Scientist: The target is a bacterial prophage protein: MSDMQLIDAQCRVEQAQALLSIWLEGTKASERDMQLICALISLLQDVPETIKTADEELADYVLRAHREKRQ

The starting antibody Fv, numbered sequentially along its heavy (H:) and light (L:) chains, is: VH: EVQLVESGGGLVQPGGSLRLSCAASGFTFSDYAMVWVRQAPGKGLEWVAFIMDSGRVKYYADTMKGRFTISRDNSKNTLYLQMNSLRAEDTAVYYCTRTDIWRSSLDVWGQGTLVTVSS VL: DIQMTQSPSSLSASVGDRVTITCSASSSIVLRYWYQQKPGKSPKPWIYRTSRLASGVPSRFSGSGSGTDFTLTISSLQPEDFATYYCQHTTFPKWTFGQGTKVEIK

Predicted complex (target, then binder):
């Protein structure tokens, strides 16, 4: 099994976010369902940006390590 | 240039009403959620209201519930705050701010518009 | 609801001083933000997601923390850093701010 790349994990979270947006905008959710949707939104806030930042930092670290090795 | 410009502030008597406007430019307004934040003179920041991209979903701070209405007109790139039954404690600078439902921060702020509630 | 308490409420410091501002939440939080506000101006995003500097923020600023406590630190205070700093947390759909810490010239 190959590990999921950070960009793939980011995309999966963005897909979940899109579904939650559709659900929140949907019409007939009960008050309880609305509270659950808001909790899920809160859980996923900033997660794609955090993954993107981590991916960029890893790329920078790898580039710096490669340059130090080659001299 | 991403910009938010508030207007409509002024002097109003207790019990009165006022409508604030916020003109957006430099970005696709309909892609963003919007927030009103206020600041009483010499005091800190206080959240007032939130509205989603479409304008259908709205949330209010408990102290404003029932008195204030947030709305938006995406065809005019304008955010609104209708304030009714105004009280002296509503005196503040009101800021229009931009966010996304997936962000925890407010990334663009207008310059603010002053509302003074006084007899 | 989560309450956010900043400490100190105000401080006086000299240019070159190391300054630390603390924000404490009433329960554990994950996402922590800071804003800078100068008199007569609107707040500016300053630090996002606990430790990331917003665009244009000088490297003398840093943020850290976990759980209920987090900090904003200025390693060597400059004249342009005299301002009020606010911490912020969001639990959708609510935005919660600390009461602010005013940094003044000694």
């Amino acid at each position: 099994m190959s590990d999921m790349q950070l960009i793939d994990a980011q995309c999966r979270v963005e897909q979940a976010q899109a579904l939650l947006s559709i659900w929140l905008e949907g019409t007939k959710a009960s008050e309880r369902d609305m509270q659950l949707i808001c909790a899920l939104i809160s859980l996923l806030q900033d997660v794609p940006e955090t993954i993107k930042t981590a991916d960029e930092e890893l790329a920078d670290y790898v580039l710096r390590a490669h340059r130090e090795k080659r001299q | 240039e991403v910009q938010l410009v508030e207007s409509g502030g002024g002097l109003v008597q207790p019990g009165g009403s006022l409508r604030l406007s916020c003109a957006a430019s430099g970005f696709t307004f309909s892609d963003y959620a919007m927030v009103w934040v206020r600041q009483a003179p010499g005091k800190g920041l206080e959240w007032v209201a939130f509205i989603m991209d479409s304008g259908r979903v709205k949330y209010y701070a408990d102290t404003m519930k029932g008195r204030f209405t947030i709305s938006r007109d995406n065809s005019k790139n304008t955010l609104y705050l209708q304030m009714n039954s105004l009280r002296a404690e509503d005196t503040a600078v009101y800021y229009c701010t931009r966010t996304d439902i997936w962000r925890s921060s407010l990334d663009v702020w207008g310059q603010g518009t002053l509302v003074t509630v006084s007899s | 609801d989560i309450q956010m308490t900043q400490s100190p409420s105000s401080l006086s410091a000299s240019v070159g001083d190391r300054v630390t501002i603390t924000c404490s939440a009433s329960s554990s939080i994950v996402l922590r933000y800071w804003y800078q506000q100068k008199p007569g101006k609107s707040p500016k995003p300053w630090i996002y997601r606990t430790s990331r500097l917003a665009s244009g923020v000088p490297s003398r600023f840093s943020g850290s923390g976990s759980g209920t406590d987090f900090t904003l630190t200025i390693s060597s205070l400059q004249p342009e850093d005299f301002a009020t700093y606010y911490c912020q947390h969001t639990t959708f759909p609510k935005w919660t701010f600390g009461q602010g810490t005013k940094v003044e010239i000694k």

All structures, and all verdicts on whether binding rises, falls or holds, are computed rather than measured.

In the first trial, is binding enhanced by L:T91S?

Colleague: No, it is predicted to be essentially unaltered. In CDR-L3, threonine and serine both just graze the target's Ser42, so the methyl group seems dispensable. Elsewhere, L:Arg49 loses its hydrogen bond to the target's Thr50 at no evident cost.

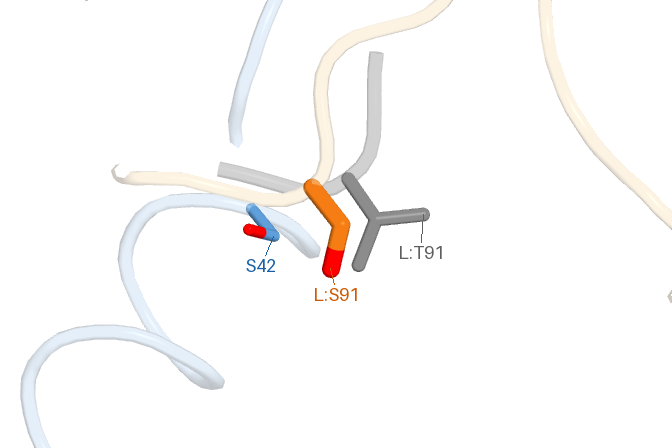
L:T91S beside target Ser42, with the old side chain gray, the new one orange and the target blue. These views use one predicted model apiece and draw its polar contacts as dashes; the description keeps to bonds found in a majority of the models.

Scientist: Is the H:S104K version a better binder than the parent sequence?

Colleague: No, it is predicted to be far poorer, with no reliable bound structure. H:Ser104 in CDR-H3 hydrogen-bonds to the target's Asp46 through both backbone and side chain. Lysine offers a complementary charge, but is probably too long for this close fit.

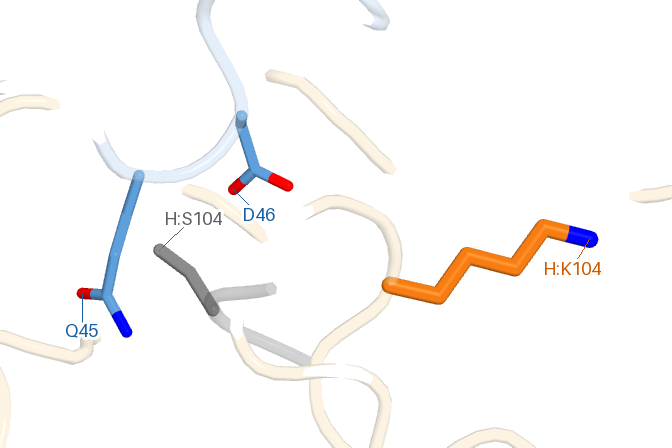
H:S104K overlaid on the parent's pose, with target Gln45 and Asp46.

Scientist: Quick check on H:W102F/L:R52K: gain, loss or wash?

Colleague: A predicted wash. In CDR-H3, H:Trp102 rests against the target's Gln17, Leu20, Ile41 and Leu44 and hydrogen-bonds to Ser21. Phenylalanine packs against only Gln17 and Ser21, but keeps the backbone bond to Asp46. In CDR-L2, lysine preserves arginine's salt bridge to target Glu57. The pair is tolerated, though opposing effects could be hidden.

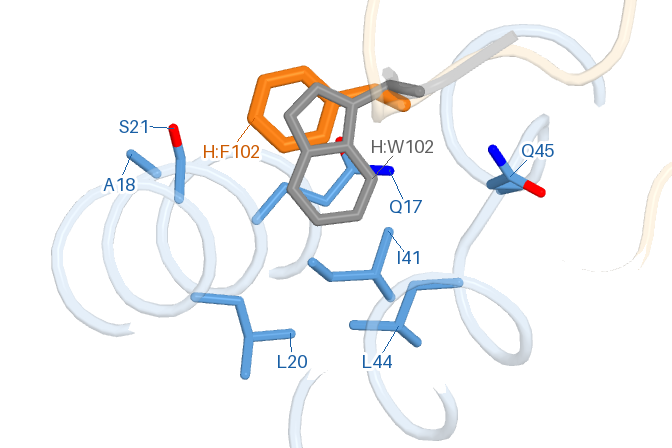
H:W102F with target Gln17, Leu20, Ser21, Ile41 and Leu44.

Scientist: Does H:I101P/L:Y33F sacrifice binding strength?

Colleague: Yes, heavily in the prediction, and no credible complex emerges. The backbone of H:Ile101 in CDR-H3 hydrogen-bonds to target Gln45, and L:Tyr33 in CDR-L1 bonds to Asp46. Proline constrains the loop and lacks an amide hydrogen, while phenylalanine lacks the hydroxyl. Either could be responsible.

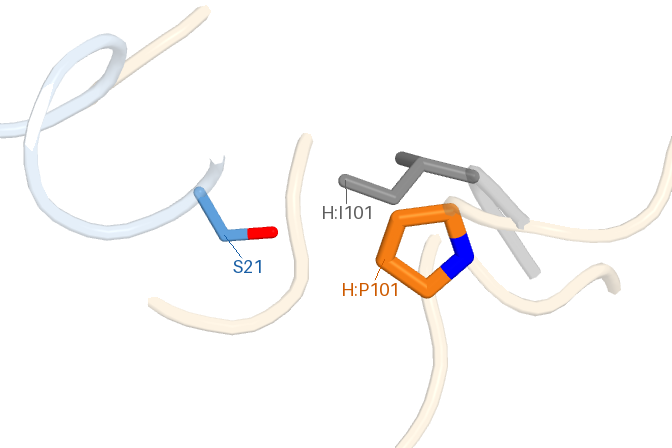
H:I101P with target Ser21.

Scientist: How should H:S54D/H:V57L rank against the parent sequence?

Colleague: Far below it in the prediction, with the docking left uncertain. In CDR-H2, H:Ser54 hydrogen-bonds to the target's Glu25, and H:Val57 lies against Leu24 and Glu25. Aspartate may repel that glutamate and leucine may crowd the site, but this trial cannot separate them.

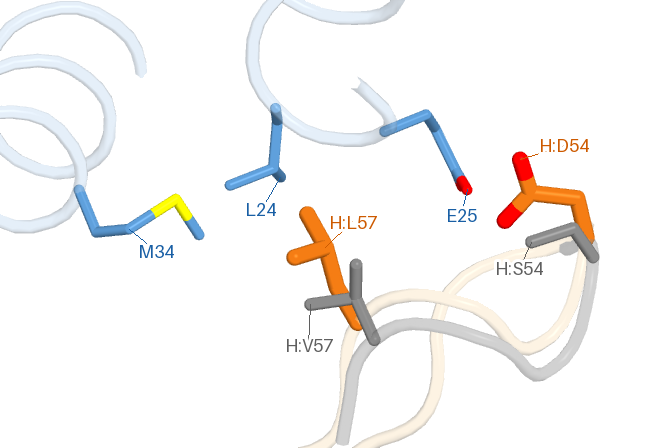
H:S54D/H:V57L overlaid on the parent's pose, with target Leu24, Glu25 and Met34.

Scientist: Does L:F92N represent an improvement?

Colleague: No, a large predicted regression, without a dependable binding mode. L:Phe92 in CDR-L3 covers a mostly hydrophobic helical patch of the target: Leu24, Cys38, Ile41 and Ser42. Small, polar asparagine is presumably a poor match for it.

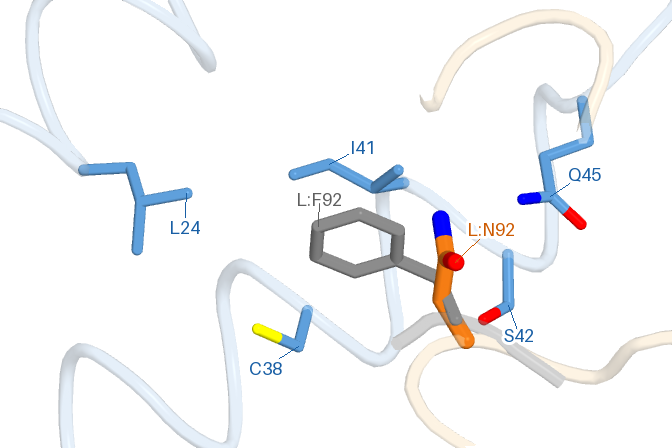
L:F92N with target Leu24, Cys38, Ile41, Ser42 and Gln45.

Scientist: Is binding enhanced by L:F92L?

Colleague: No, it is predicted to be greatly diminished, again without a trustworthy structure. Leucine is hydrophobic too, so that property alone seems insufficient. The patch probably needs the reach and flat face of the ring.

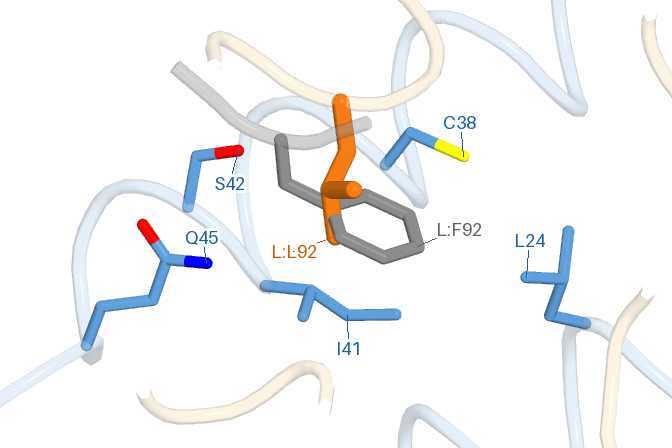
L:F92L with target Leu24, Cys38, Ile41, Ser42 and Gln45.

Scientist: Is the L:T90K version the better binder?

Colleague: No, the two are predicted to be on par. This CDR-L3 threonine only brushes target Ser42 and Gln45, whereas lysine bonds to Gln45 through backbone and side chain. However, H:Ile101 loses its bond to Gln45 and H:Trp102 its bond to Ser21, so gains and losses may cancel. The parent sequence is still the starting one.

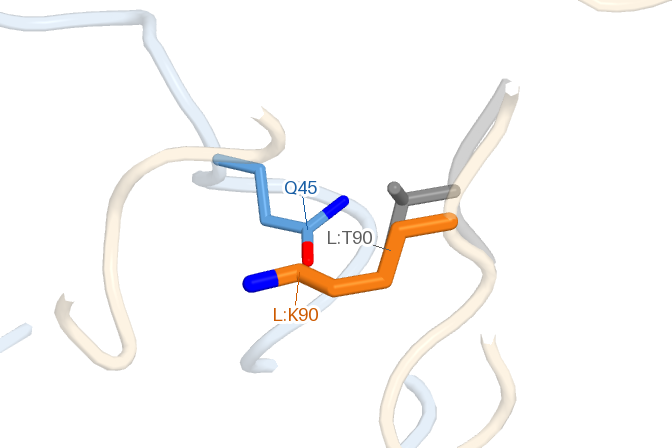
L:T90K with target Gln45.

Scientist: And H:W102H: gain, loss or wash?

Colleague: A predicted gain, and it becomes the parent sequence. Histidine gives up tryptophan's contacts with target Leu20 and Leu44, but still packs against Gln17 and Ile41 and bonds to Ser21 and Asp46. It also adds a hydrogen bond to Gln17's backbone. A compact ring with two nitrogens seems to suit this partly polar site.

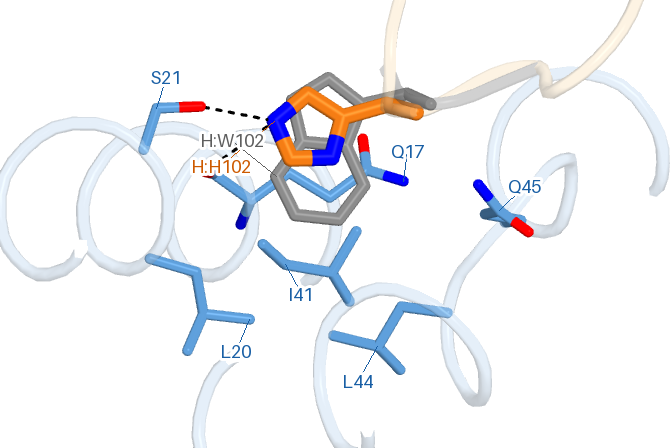
H:W102H with target Gln17, Leu20, Ser21, Ile41 and Leu44.

Scientist: Does H:L106E sacrifice binding strength?

Colleague: No, predicted strength improves, and the mutation is carried forward. Neither residue at this CDR-H3 position contacts the target consistently, so the effect is probably indirect. H:Ser54 gains a backbone bond to target Glu25, H:Val57 reaches Met34, and L:Arg49 bonds to Glu49's backbone. Meanwhile, H:Tyr59 leaves Cys38, and L:Leu31 and L:Tyr33 lose their contacts with Asp46. These exchanges don't clearly explain the gain.

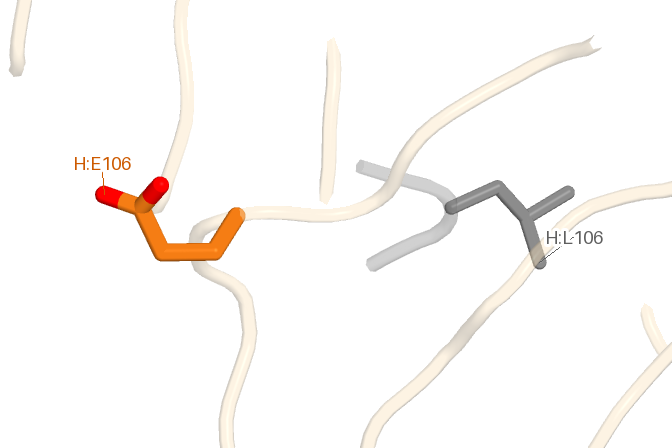
H:L106E with the earlier binder overlaid on the new pose and no target residue near enough to draw.

Scientist: Where should L:R32L rank against that parent sequence?

Colleague: Far below it, by prediction, with no convincing placement on the target. L:Arg32 in CDR-L1 makes only glancing contact with target Gln45, which doesn't account for such a loss. It may support the neighbouring loops, or its charge may help near this acidic target.

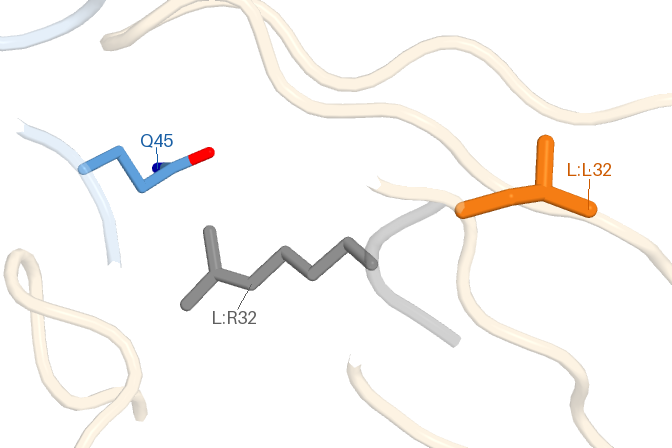
L:R32L overlaid on the parent's pose, with target Gln45.

Scientist: Is H:R103S/L:T91V an improvement?

Colleague: No, a large predicted regression. H:Arg103 in CDR-H3 forms a salt bridge with target Glu49, whereas serine merely skims Gln45 and Asp46. H:Ser104 also loses both bonds to Asp46, and L:Arg49 its bond to Glu49. Valine grazes Ser42 just as threonine does, so I suspect the missing arginine, though it isn't tested alone.

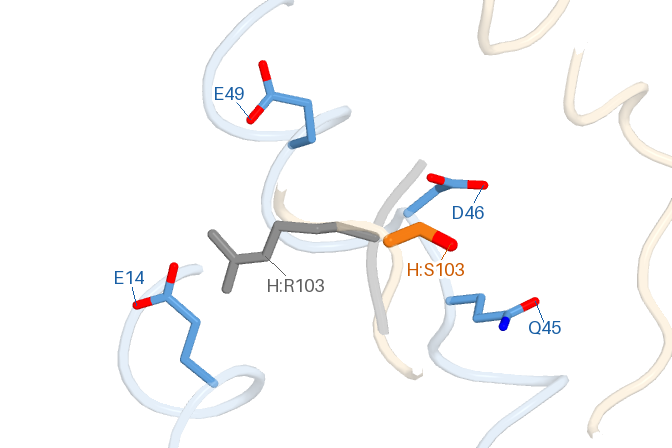
H:R103S with target Glu14, Gln45, Asp46 and Glu49.

Scientist: Is binding enhanced by H:H102Q?

Colleague: No, it is predicted to fall sharply. Glutamine keeps the bonds to target Ser21 and Asp46, but loses the Ile41 packing and the bond to Gln17's backbone. Phenylalanine lacks those too and is tolerated in its earlier pairing, so the likelier requirement is a rigid aromatic ring.

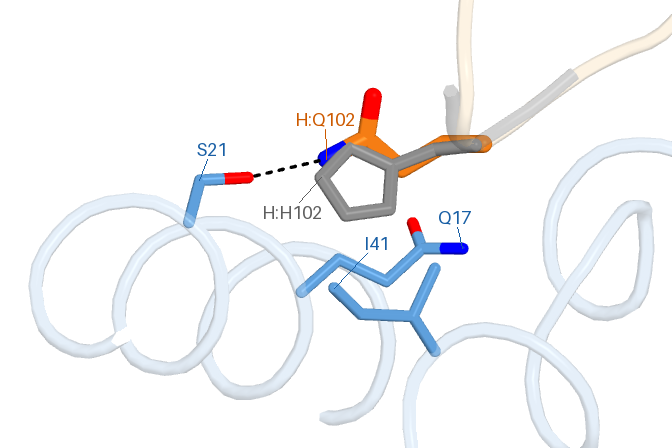
H:H102Q with target Gln17, Ser21 and Ile41.

Scientist: Does H:R56K make a better binder?

Colleague: No, a poorer one in the prediction. H:Arg56 in CDR-H2 hydrogen-bonds to the backbone of target Glu25, which lysine hardly reaches. The salt bridge from H:Arg103 to Glu49 also disappears. Since the charge is conserved, arginine's length and hydrogen-bonding geometry probably matter.

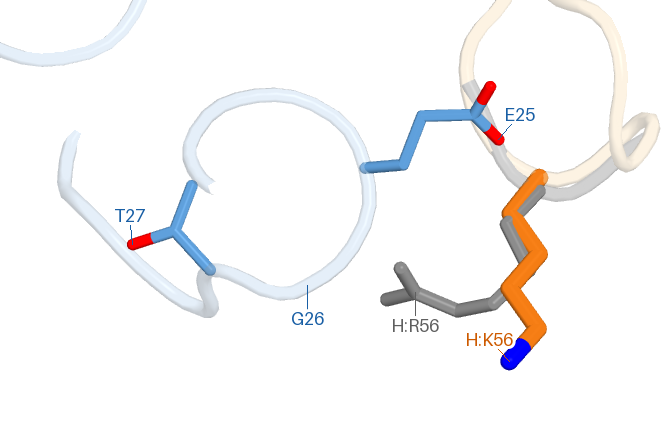
H:R56K with target Glu25, Gly26 and Thr27.

Scientist: What about H:M52F/H:D53H: gain, loss or wash?

Colleague: A predicted gain, so both CDR-H2 mutations join the parent sequence. Phenylalanine keeps methionine's packing against target Leu24 and Glu25 and extends it to Ser21. Histidine only brushes Glu25, but removes the aspartate's negative charge beside it. H:Arg56 also gains a bond to Leu24's backbone, and H:Tyr59 returns to Cys38. Broader packing and less repulsion may both contribute.

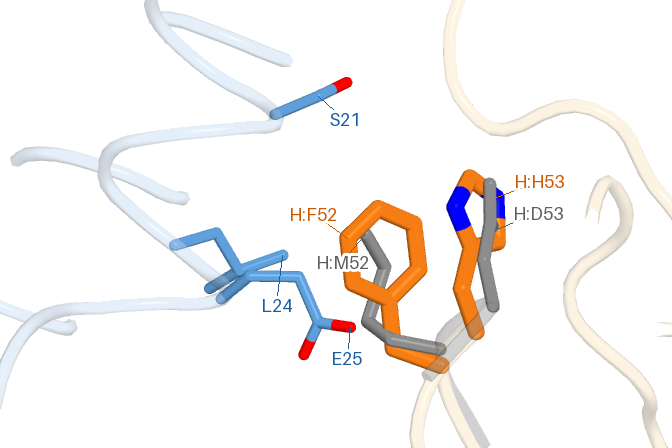
H:M52F/H:D53H with target Ser21, Leu24 and Glu25.

Scientist: Does H:S104L/L:R32S sacrifice binding strength?

Colleague: Yes, the predicted loss is severe, and the bound arrangement is uncertain. Leucine cannot make serine's side-chain bond to target Asp46, and L:Arg32, at the fringe of Gln45 and Asp46, loses its length and charge. Each position also fares badly when changed alone to another residue, so both are plausible causes.

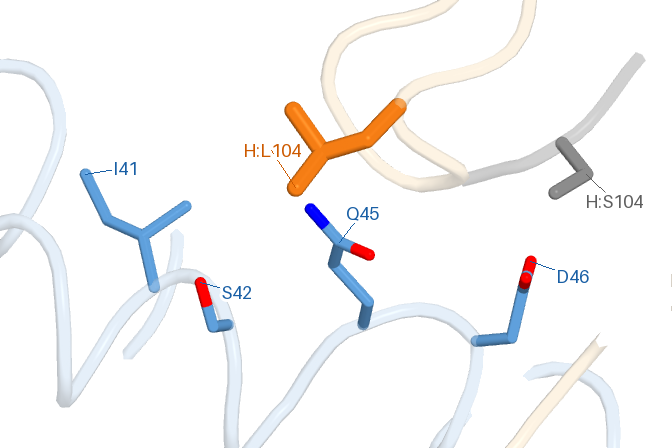
H:S104L/L:R32S overlaid on the parent's pose, with target Ile41, Ser42, Gln45 and Asp46.

Scientist: Which design comes out best overall?

Colleague: The one carrying H:M52F/H:D53H/H:W102H/H:L106E, which has a confidently modelled interface and is predicted to bind far better than the start: VH: EVQLVESGGGLVQPGGSLRLSCAASGFTFSDYAMVWVRQAPGKGLEWVAFIFHSGRVKYYADTMKGRFTISRDNSKNTLYLQMNSLRAEDTAVYYCTRTDIHRSSEDVWGQGTLVTVSS VL: DIQMTQSPSSLSASVGDRVTITCSASSSIVLRYWYQQKPGKSPKPWIYRTSRLASGVPSRFSGSGSGTDFTLTISSLQPEDFATYYCQHTTFPKWTFGQGTKVEIK

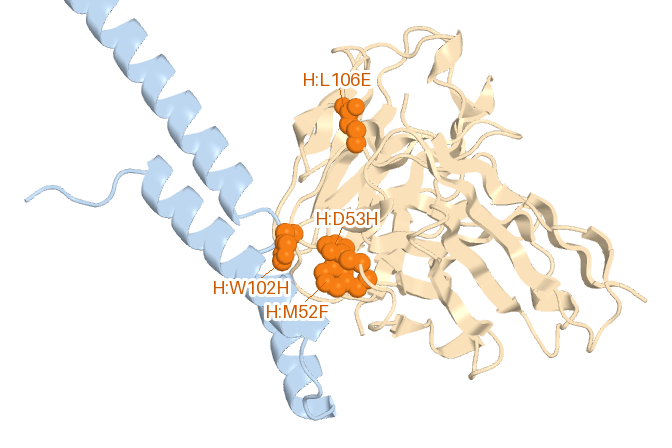
The final complex, with the target pale blue, the binder pale orange and the mutated side chains as orange spheres.

Scientist: What does this target want from a binder?

Colleague: The predictions favor aromatic rings against its helices: L:Phe92 over Leu24, Cys38 and Ile41, and H:His102 packing and hydrogen-bonding among Gln17, Ser21 and Ile41. Its acidic residues suit well-placed donors, with H:Ser104 at Asp46, H:Arg103 at Glu49 and H:Ser54 at Glu25, while H:Arg56 holds the backbone around Glu25. H:Phe52 and H:His53 are favored as a pair. H:Glu106 and L:Arg32 are worth keeping despite little or no direct contact.

The predictions argue against non-aromatic replacements at L:92 or H:102, long or bulky side chains at H:104, and lysine at H:56. With less certainty, since the evidence comes from paired mutations, they also disfavor proline at H:101 and negative charge beside the target's Glu25.